The starting design was a helical minibinder of 64 residues, modelled against a DUF4871 domain-containing protein from Paenibacillus.

Target sequence: MLNIYRTCLLIAVLFIFSGCTEAANTAVEISPTFTSEGLEMQGIEGKIGILGSEFIAGKPNKHMWHFWGTKEELSANFRVEAVNTNTGEKINPFTLDNPTPIGGPNNGADGHVPSSMELPEPGVWQLDAYLDANLFGSITVEVK

Starting design: MSLEERIRELRERLEELLERFEEEKDEEAFDELWDIFEQMSGEEYEGLEDLTKRQDKLFIEYFV

Here is the predicted structure of the unmutated complex.
């Protein structure tokens, strides 16, 4: 009985170490989902989220951005830098090049803005959302 | 053109595009609607919040 318990513990430890080692090879976790007013969003609960369908490489897609913050914080120029976590490639994912100001409250958020985004390659991409010069938050997504 | 005049003109166009999608499911009309709101100034947005709510309901129902 004790030997079986030790064997199971060693196997579990090996799996944990193997997973941690593989994760240490710069793997970036996909951002979790959360619910706001019954809608499933991807991002950081209470901070930033996107609502829309899955990203498909080379295909423009509509996403609504949602922000939680003060009116003063959200009175800023919004832009996104999309980073391919495998290659380090950085692009502006918006299909229209002009950033827009953040609109008012919607879907339980303090501000929102519609977007059309296109990511050129499959993989794991980090969407870095800036409000003026400040990195407000990041959302890591899978692109198929 | 004054802000009020710009908001009035935007409202007329956006309402037309909303109706084309609501009645005919004209996806090109929805794409234009979406792009207009994406590029809207904050001052213009404040005068058109009711229409952003209509767009959002359609987006959730048909695209999410």
């Amino acid at each position: 009985m004790l030997n079986i318990y030790r064997t199971c513990l060693l196997i579990a430890v090996l799996f944990i170490f193997s997973g941690c080692t593989e994760a240490a090879n710069t793997a970036v976790e996909i951002s979790p989902t959360f619910t706001s007013e019954g809608l499933e969003m991807q991002g950081i609960e209470g901070k930033i989220g996107i609502l829309g369908s899955e990203f498909i490489a080379g295909k423009p897609n509509k996403h609504m951005w949602h922000f939680w913050g003060t009116k003063e914080e959200l009175s800023a120029n919004f832009r996104v830098e999309a980073v391919n976590t495998n290659t380090g490639e950085k692009i502006n994912p918006f299909t229209l090049d002009n950033p827009t100001p953040i609109g008012g409250p919607n879907n339980g958020a303090d501000g929102h803005v519609p977007s059309s985004m296109e990511l050129p390659e499959p993989g794991v991409w980090q969407l870095d959302a800036y409000l003026d010069a400040n990195l407000f938050g990041s959302i890591t997504v899978e692109v198929k | 053109m004054s802000l009020e005049e710009r908001i009035r003109e935007l409202r007329e166009r956006l309402e037309e595009l909303l109706e084309r999608f609501e009645e005919e499911k004209d996806e090109e009309a929805f794409d234009e609607l979406w792009d207009i709101f994406e590029q809207m100034s904050g001052e213009e947005y404040e005068g058109l919040e009711d229409l952003t709510k209509r767009q959002d309901k359609l987006f959730i129902e048909y695209f999410v």

From the binder's second helix, Trp34 lay across the target's strand residues Lys62 to Met64, Pro114 and Ser115. Beside it, Phe30 and Asp31 met target Lys62, and Glu38 hydrogen-bonded to the backbone of target Ser116. From the third helix, Phe59 and Ile60 covered a patch around target Leu51 and Leu39, while Tyr45, Lys53 and Asp56 followed the target loop from Gly103 to Asn107.

All structures and outcomes here were computed, and none was measured. Each mutant was built on and compared with the baseline, the best design up to that point.

The first mutant combined F30I, D31A, M40Q and Q55R, and ranked far worse. Arg55 gained a hydrogen bond to target His112, but positions 30 and 31 both let go of target Lys62. Losing the aromatic cover and salt bridge there may have outweighed the gain.

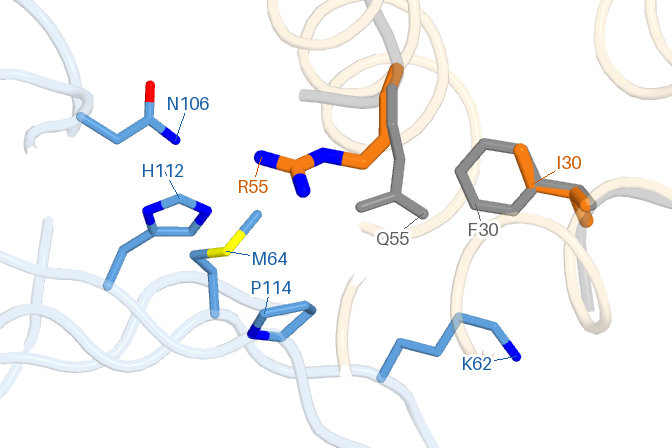
Q55R and F30I near target His112, Met64 and Lys62, with old side chains in gray, new ones in orange and target residues in blue. Here and below, any dashes link polar atoms that lie close in one sampled model; a bond that most other predictions lack is treated as absent in the text.

With Q39E and Y45L, predicted binding was weaker. Glu39 still touched target Leu96, and Leu45 met target Pro101 instead of Gly103. The binder's Lys53 lost its hydrogen bond to target Pro105, suggesting a looser hold on that loop.

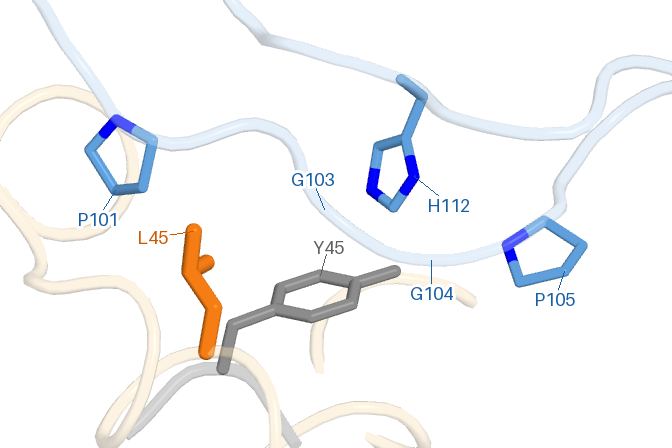
Y45L beside target Pro101 and Gly103.

E38T, S41A, F59L and F63Y together had a large negative predicted effect. No reliable binding position emerged. The changes shortened both Glu38 and Phe59, which had made broad contact with the target's strands, so either could have mattered.

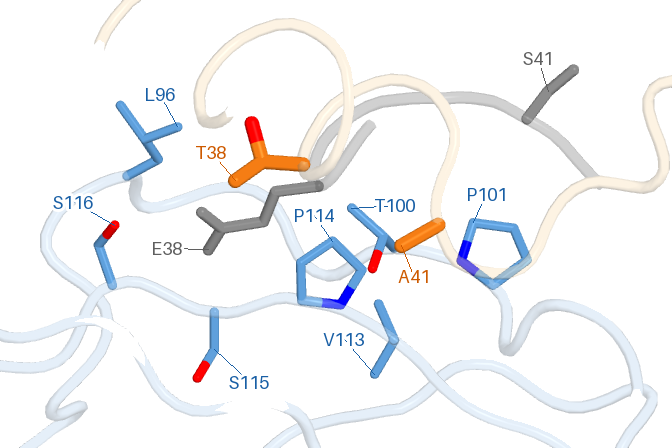
E38T and S41A overlaid on the baseline pose, near target Leu96, Pro101 and Ser116.

A mutant carrying W34T, D35W, E38W and I60M ranked far worse. Trp38 spread over target Phe94, Leu96 and Val113, but Thr34 reached only target Pro114. The new aromatic surface apparently could not replace the packing and hydrogen bonds of Trp34.

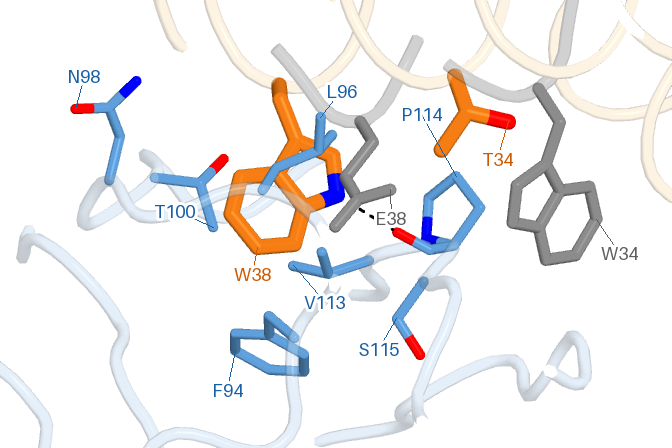
E38W and W34T among target Phe94, Leu96, Val113 and Pro114.

Q39G with Y45W was predicted to impair binding. Trp45 added contact with target Pro101 and Pro114, while Gly39 only grazed target Leu96. Glycine also tends to destabilize helices, which may have contributed.

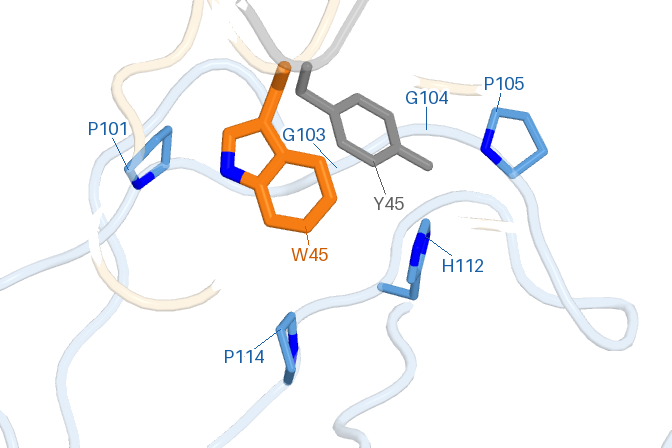
Y45W near target Pro101, Gly103 and Pro114.

For F30Y and K53Y, the predicted effect was negative. Tyr30 stayed against target Lys62, and Tyr53 kept the backbone bond to target Pro105. Tyr53 also leaned on target Asn106, while the binder's Asp56 stopped doing so. These small shifts did not clearly explain the result.

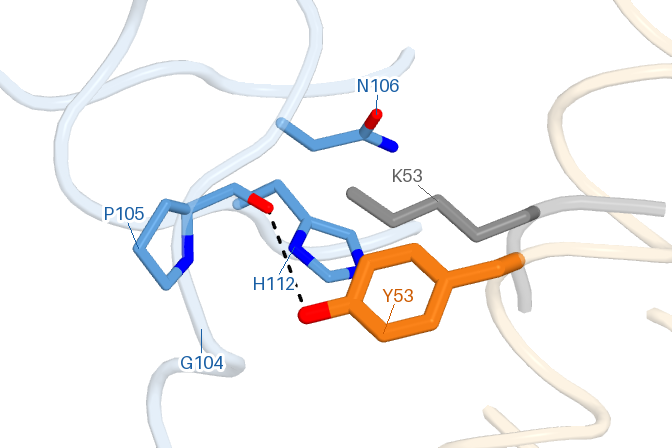
K53Y beside target Pro105 and Asn106.

F30Q, Q55M, D56W and I60N made predicted binding much weaker. The complex could not be modelled with confidence. Polar side chains had replaced two hydrophobic ones, and a bulky ring stood where Asp56 had bonded to target Asn106 and Asn107.

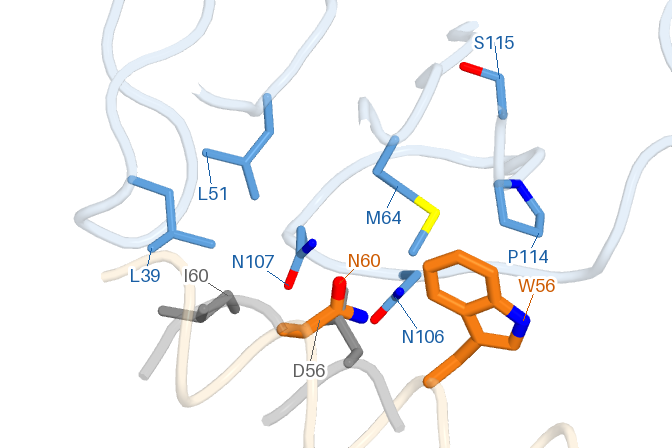
D56W and I60N near target Asn106, Asn107, Leu39 and Leu51.

The pair E46V and D56E ranked far worse. Again the binder's placement was uncertain. Glu46 had made no lasting target contact, so suspicion fell on position 56, where glutamate kept the charge but may have been too long for the target's asparagines.

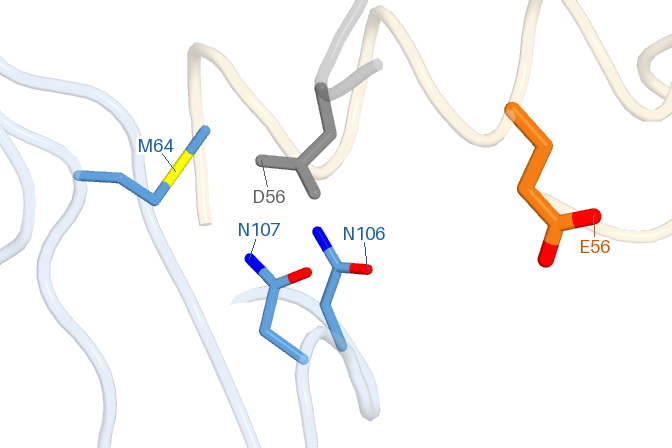
D56E overlaid on the baseline pose, near target Asn106 and Asn107.

With Y45K and K53L, predicted binding was stronger. Lys45 lay along target Pro101, Leu53 traded the bond to target Pro105 for contact with Asn106, and the binder's Gln39 gained a bond to the backbone of target Asp97. Leucine's carbon surface may have suited the loop, though neither change was tested alone. This mutant became the baseline.

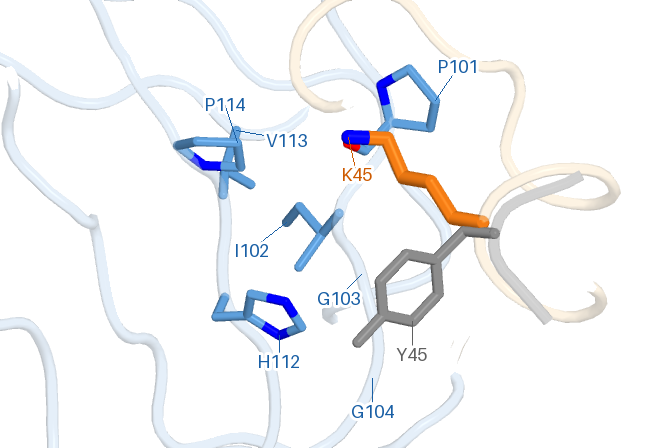
Y45K beside target Pro101 and Gly103.

F30H, W34Y, E38M and S41V were predicted to impair binding severely. No dependable pose was found. Tyrosine offered a smaller ring than Trp34, and methionine lacked the carboxylate of Glu38, which plausibly undermined the hold around target Ser115 and Ser116.

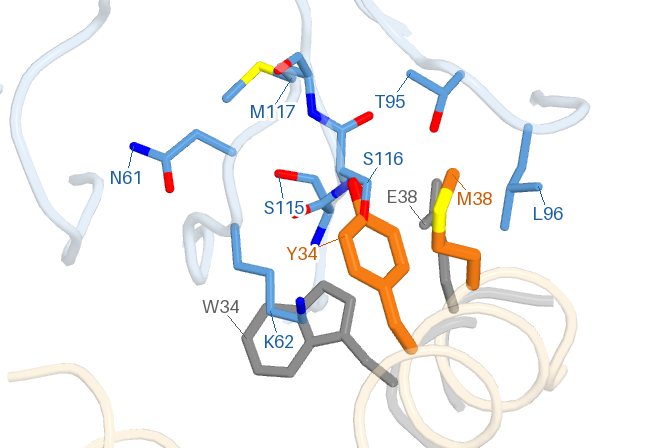
W34Y and E38M overlaid on the baseline pose, near target Lys62, Ser115 and Ser116.

The predicted effect of F30L, F37D, L53D and F59D was strongly negative. This mutant also lacked a trustworthy pose. Charged aspartates replaced three hydrophobic residues, and burying one against target Leu51, where Phe59 had sat, would probably be costly.

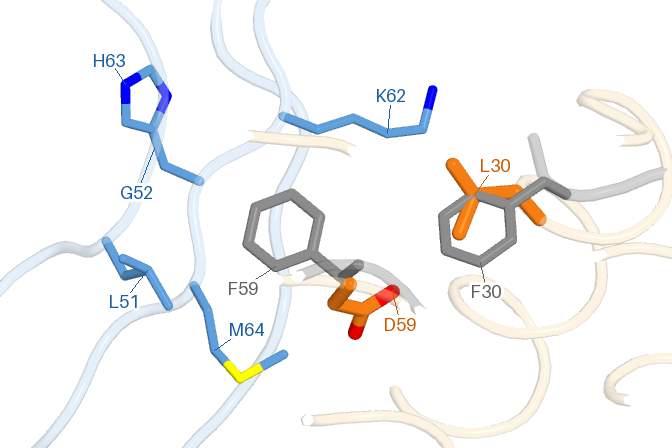
F59D and F30L near target Leu51, Lys62 and His63.

Q39Y plus I60L ranked far worse. Tyr39 preserved the contacts with target Leu96 and Asp97, and Leu60 those with target Leu39 and Leu51. The binder's Phe59 lost touch with target His63, which seemed too little to explain so large a drop.

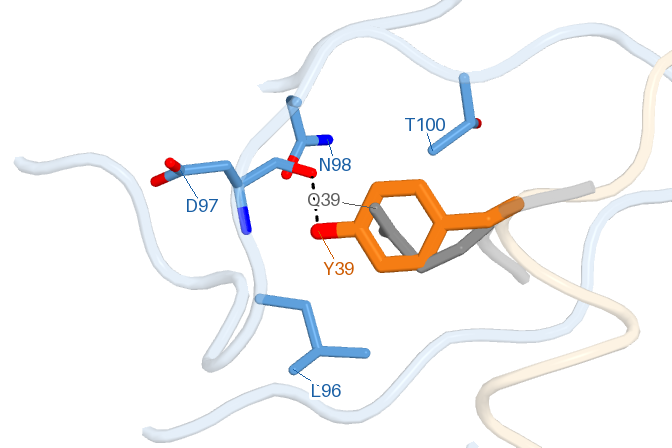
Q39Y beside target Leu96 and Asp97.

Predicted binding was weaker with D31N, S41A, L53V and I60M. Met60 kept both target leucines, but Asn31 reduced the salt bridge with target Lys62 to a hydrogen bond. The shorter Val53 no longer reached target Asn106, and the binder's Lys45 left target Pro101. These losses may have added up.

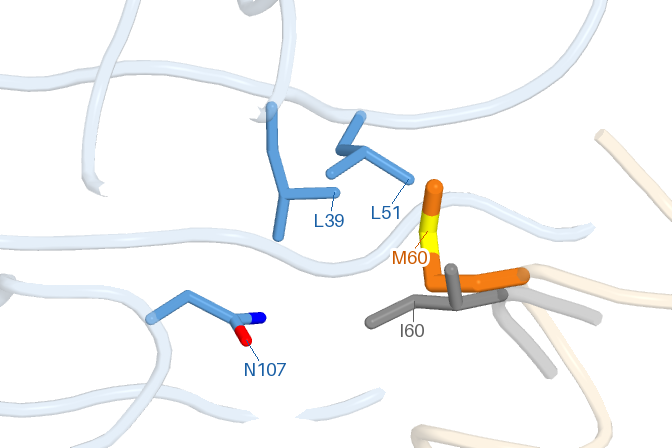
I60M against target Leu39 and Leu51.

D35F, E38D, E49D and D56G had a large negative predicted effect. The binding position was unresolved. Asp38 had less reach than glutamate, and Gly56 had no side chain to offer the target's asparagines.

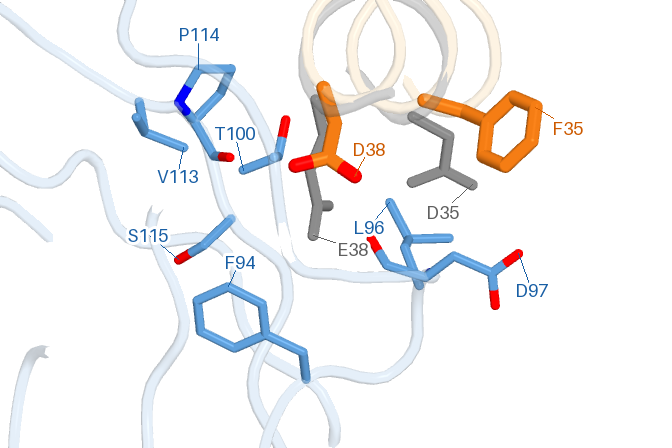
E38D and D35F near target Leu96, Pro114 and Ser115.

E27L, Q39R, E49Y and D56S were predicted to improve binding. Where Glu49 had only brushed the loop, Tyr49 rested on target Gly104 and Pro105 and bonded to the latter's backbone. The small Ser56 kept the bonds to target Asn106 and Asn107. Arg39 stayed on target Leu96 but lost the Asp97 bond, and Leu27 made no lasting contact. The binder's Glu38 gained bonds to target Thr100 and Ser116. Tyr49 was a plausible contributor, although no change was isolated, and all four entered the baseline.

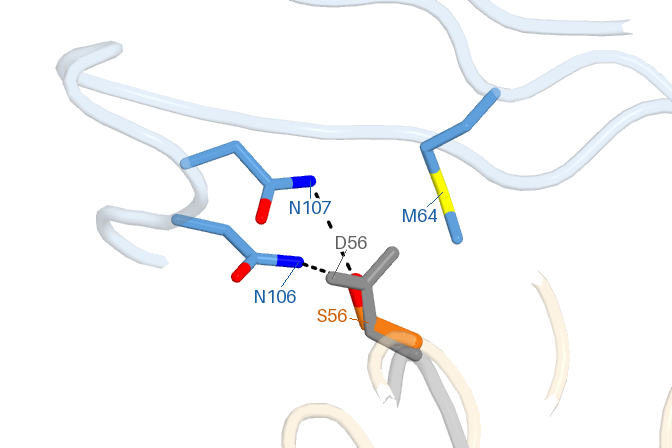
D56S beside target Asn106 and Asn107.

F30L, E38D, K45H and I60L ranked far worse. Leu30 lost target Lys62, and Asp38 touched only target Leu96, giving up the bonds to Thr100 and Ser116. His45 moved to target Gly103, dropping the backbone bond to Pro101 that Lys45 made in this baseline. Leu60 kept its contacts, so the other three seemed likelier causes.

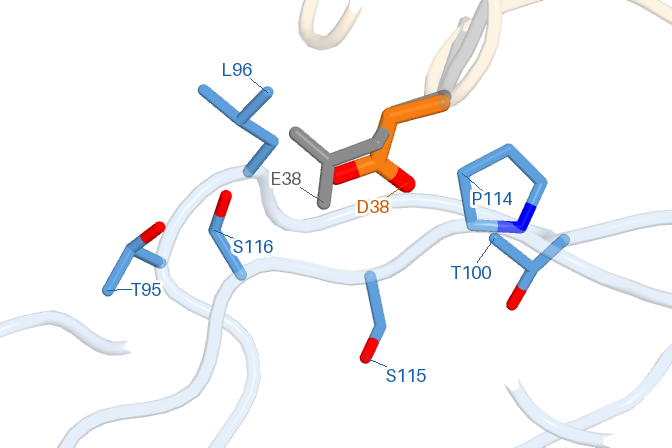
E38D near target Leu96, Thr100 and Ser116.

With W34F, E38P, M40F and F59Y, the predicted effect was negative. Phe34 retained most of tryptophan's packing but not its hydrogen bonds, and Pro38 lost target Ser116. Tyr59 bonded to the backbone of target Lys62 but left Gly52 and His63, while Phe40 stayed peripheral. The missing bonds to the target's serines may have been the main cost.

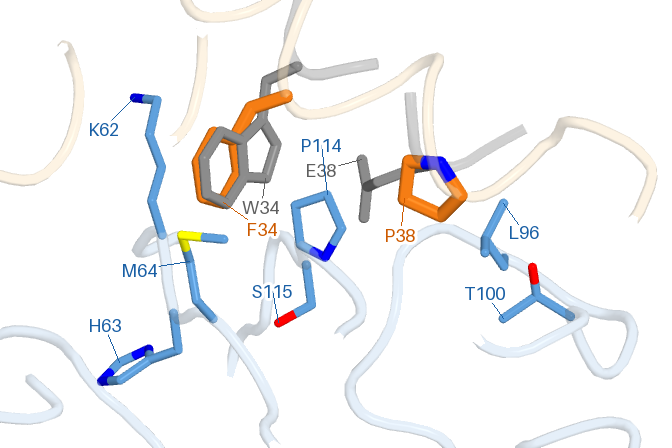
W34F and E38P near target Lys62, Leu96, Pro114 and Ser115.

The best design overall carried Y45K and K53L together with E27L, Q39R, E49Y and D56S. It ranked better than the start, and its interface was predicted with confidence.

Final design: MSLEERIRELRERLEELLERFEEEKDLEAFDELWDIFERMSGEEKEGLYDLTLRQSKLFIEYFV

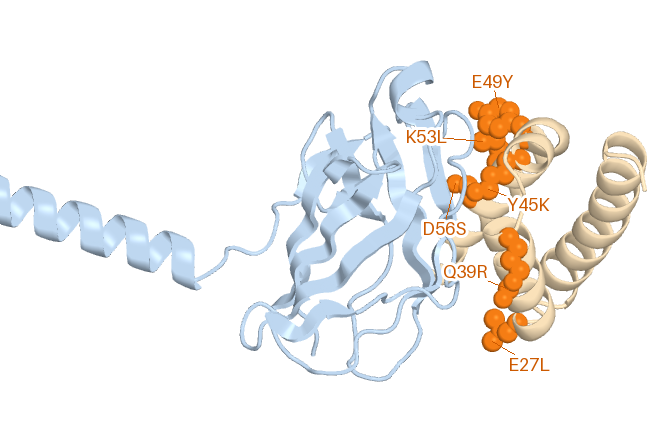
The final complex, with the target in pale blue, the binder in pale orange and side chains that differ from the start as orange spheres.

On this target, the predictions favored keeping the binder's core on the strands. That meant Trp34 and Glu38 for packing and hydrogen bonds around target Pro114 to Ser116, aromatic Phe30 and acidic Asp31 at target Lys62, and hydrophobic Phe59 and Ile60 near target Leu51. Every mutant that altered these positions ranked worse, though always with several changes at once.

Along the target loop from Pro101 to Asn107, the predictions favored Lys45, Tyr49, Leu53 and a short hydrogen-bonding side chain, serine or aspartate, at binder position 56. Glutamine or arginine suited binder position 39, beside target Leu96. The predictions argued against a smaller side chain at 34, a shorter or nonpolar one at 38, glycine or a long one at 56, and charge in the hydrophobic patch around target Leu51.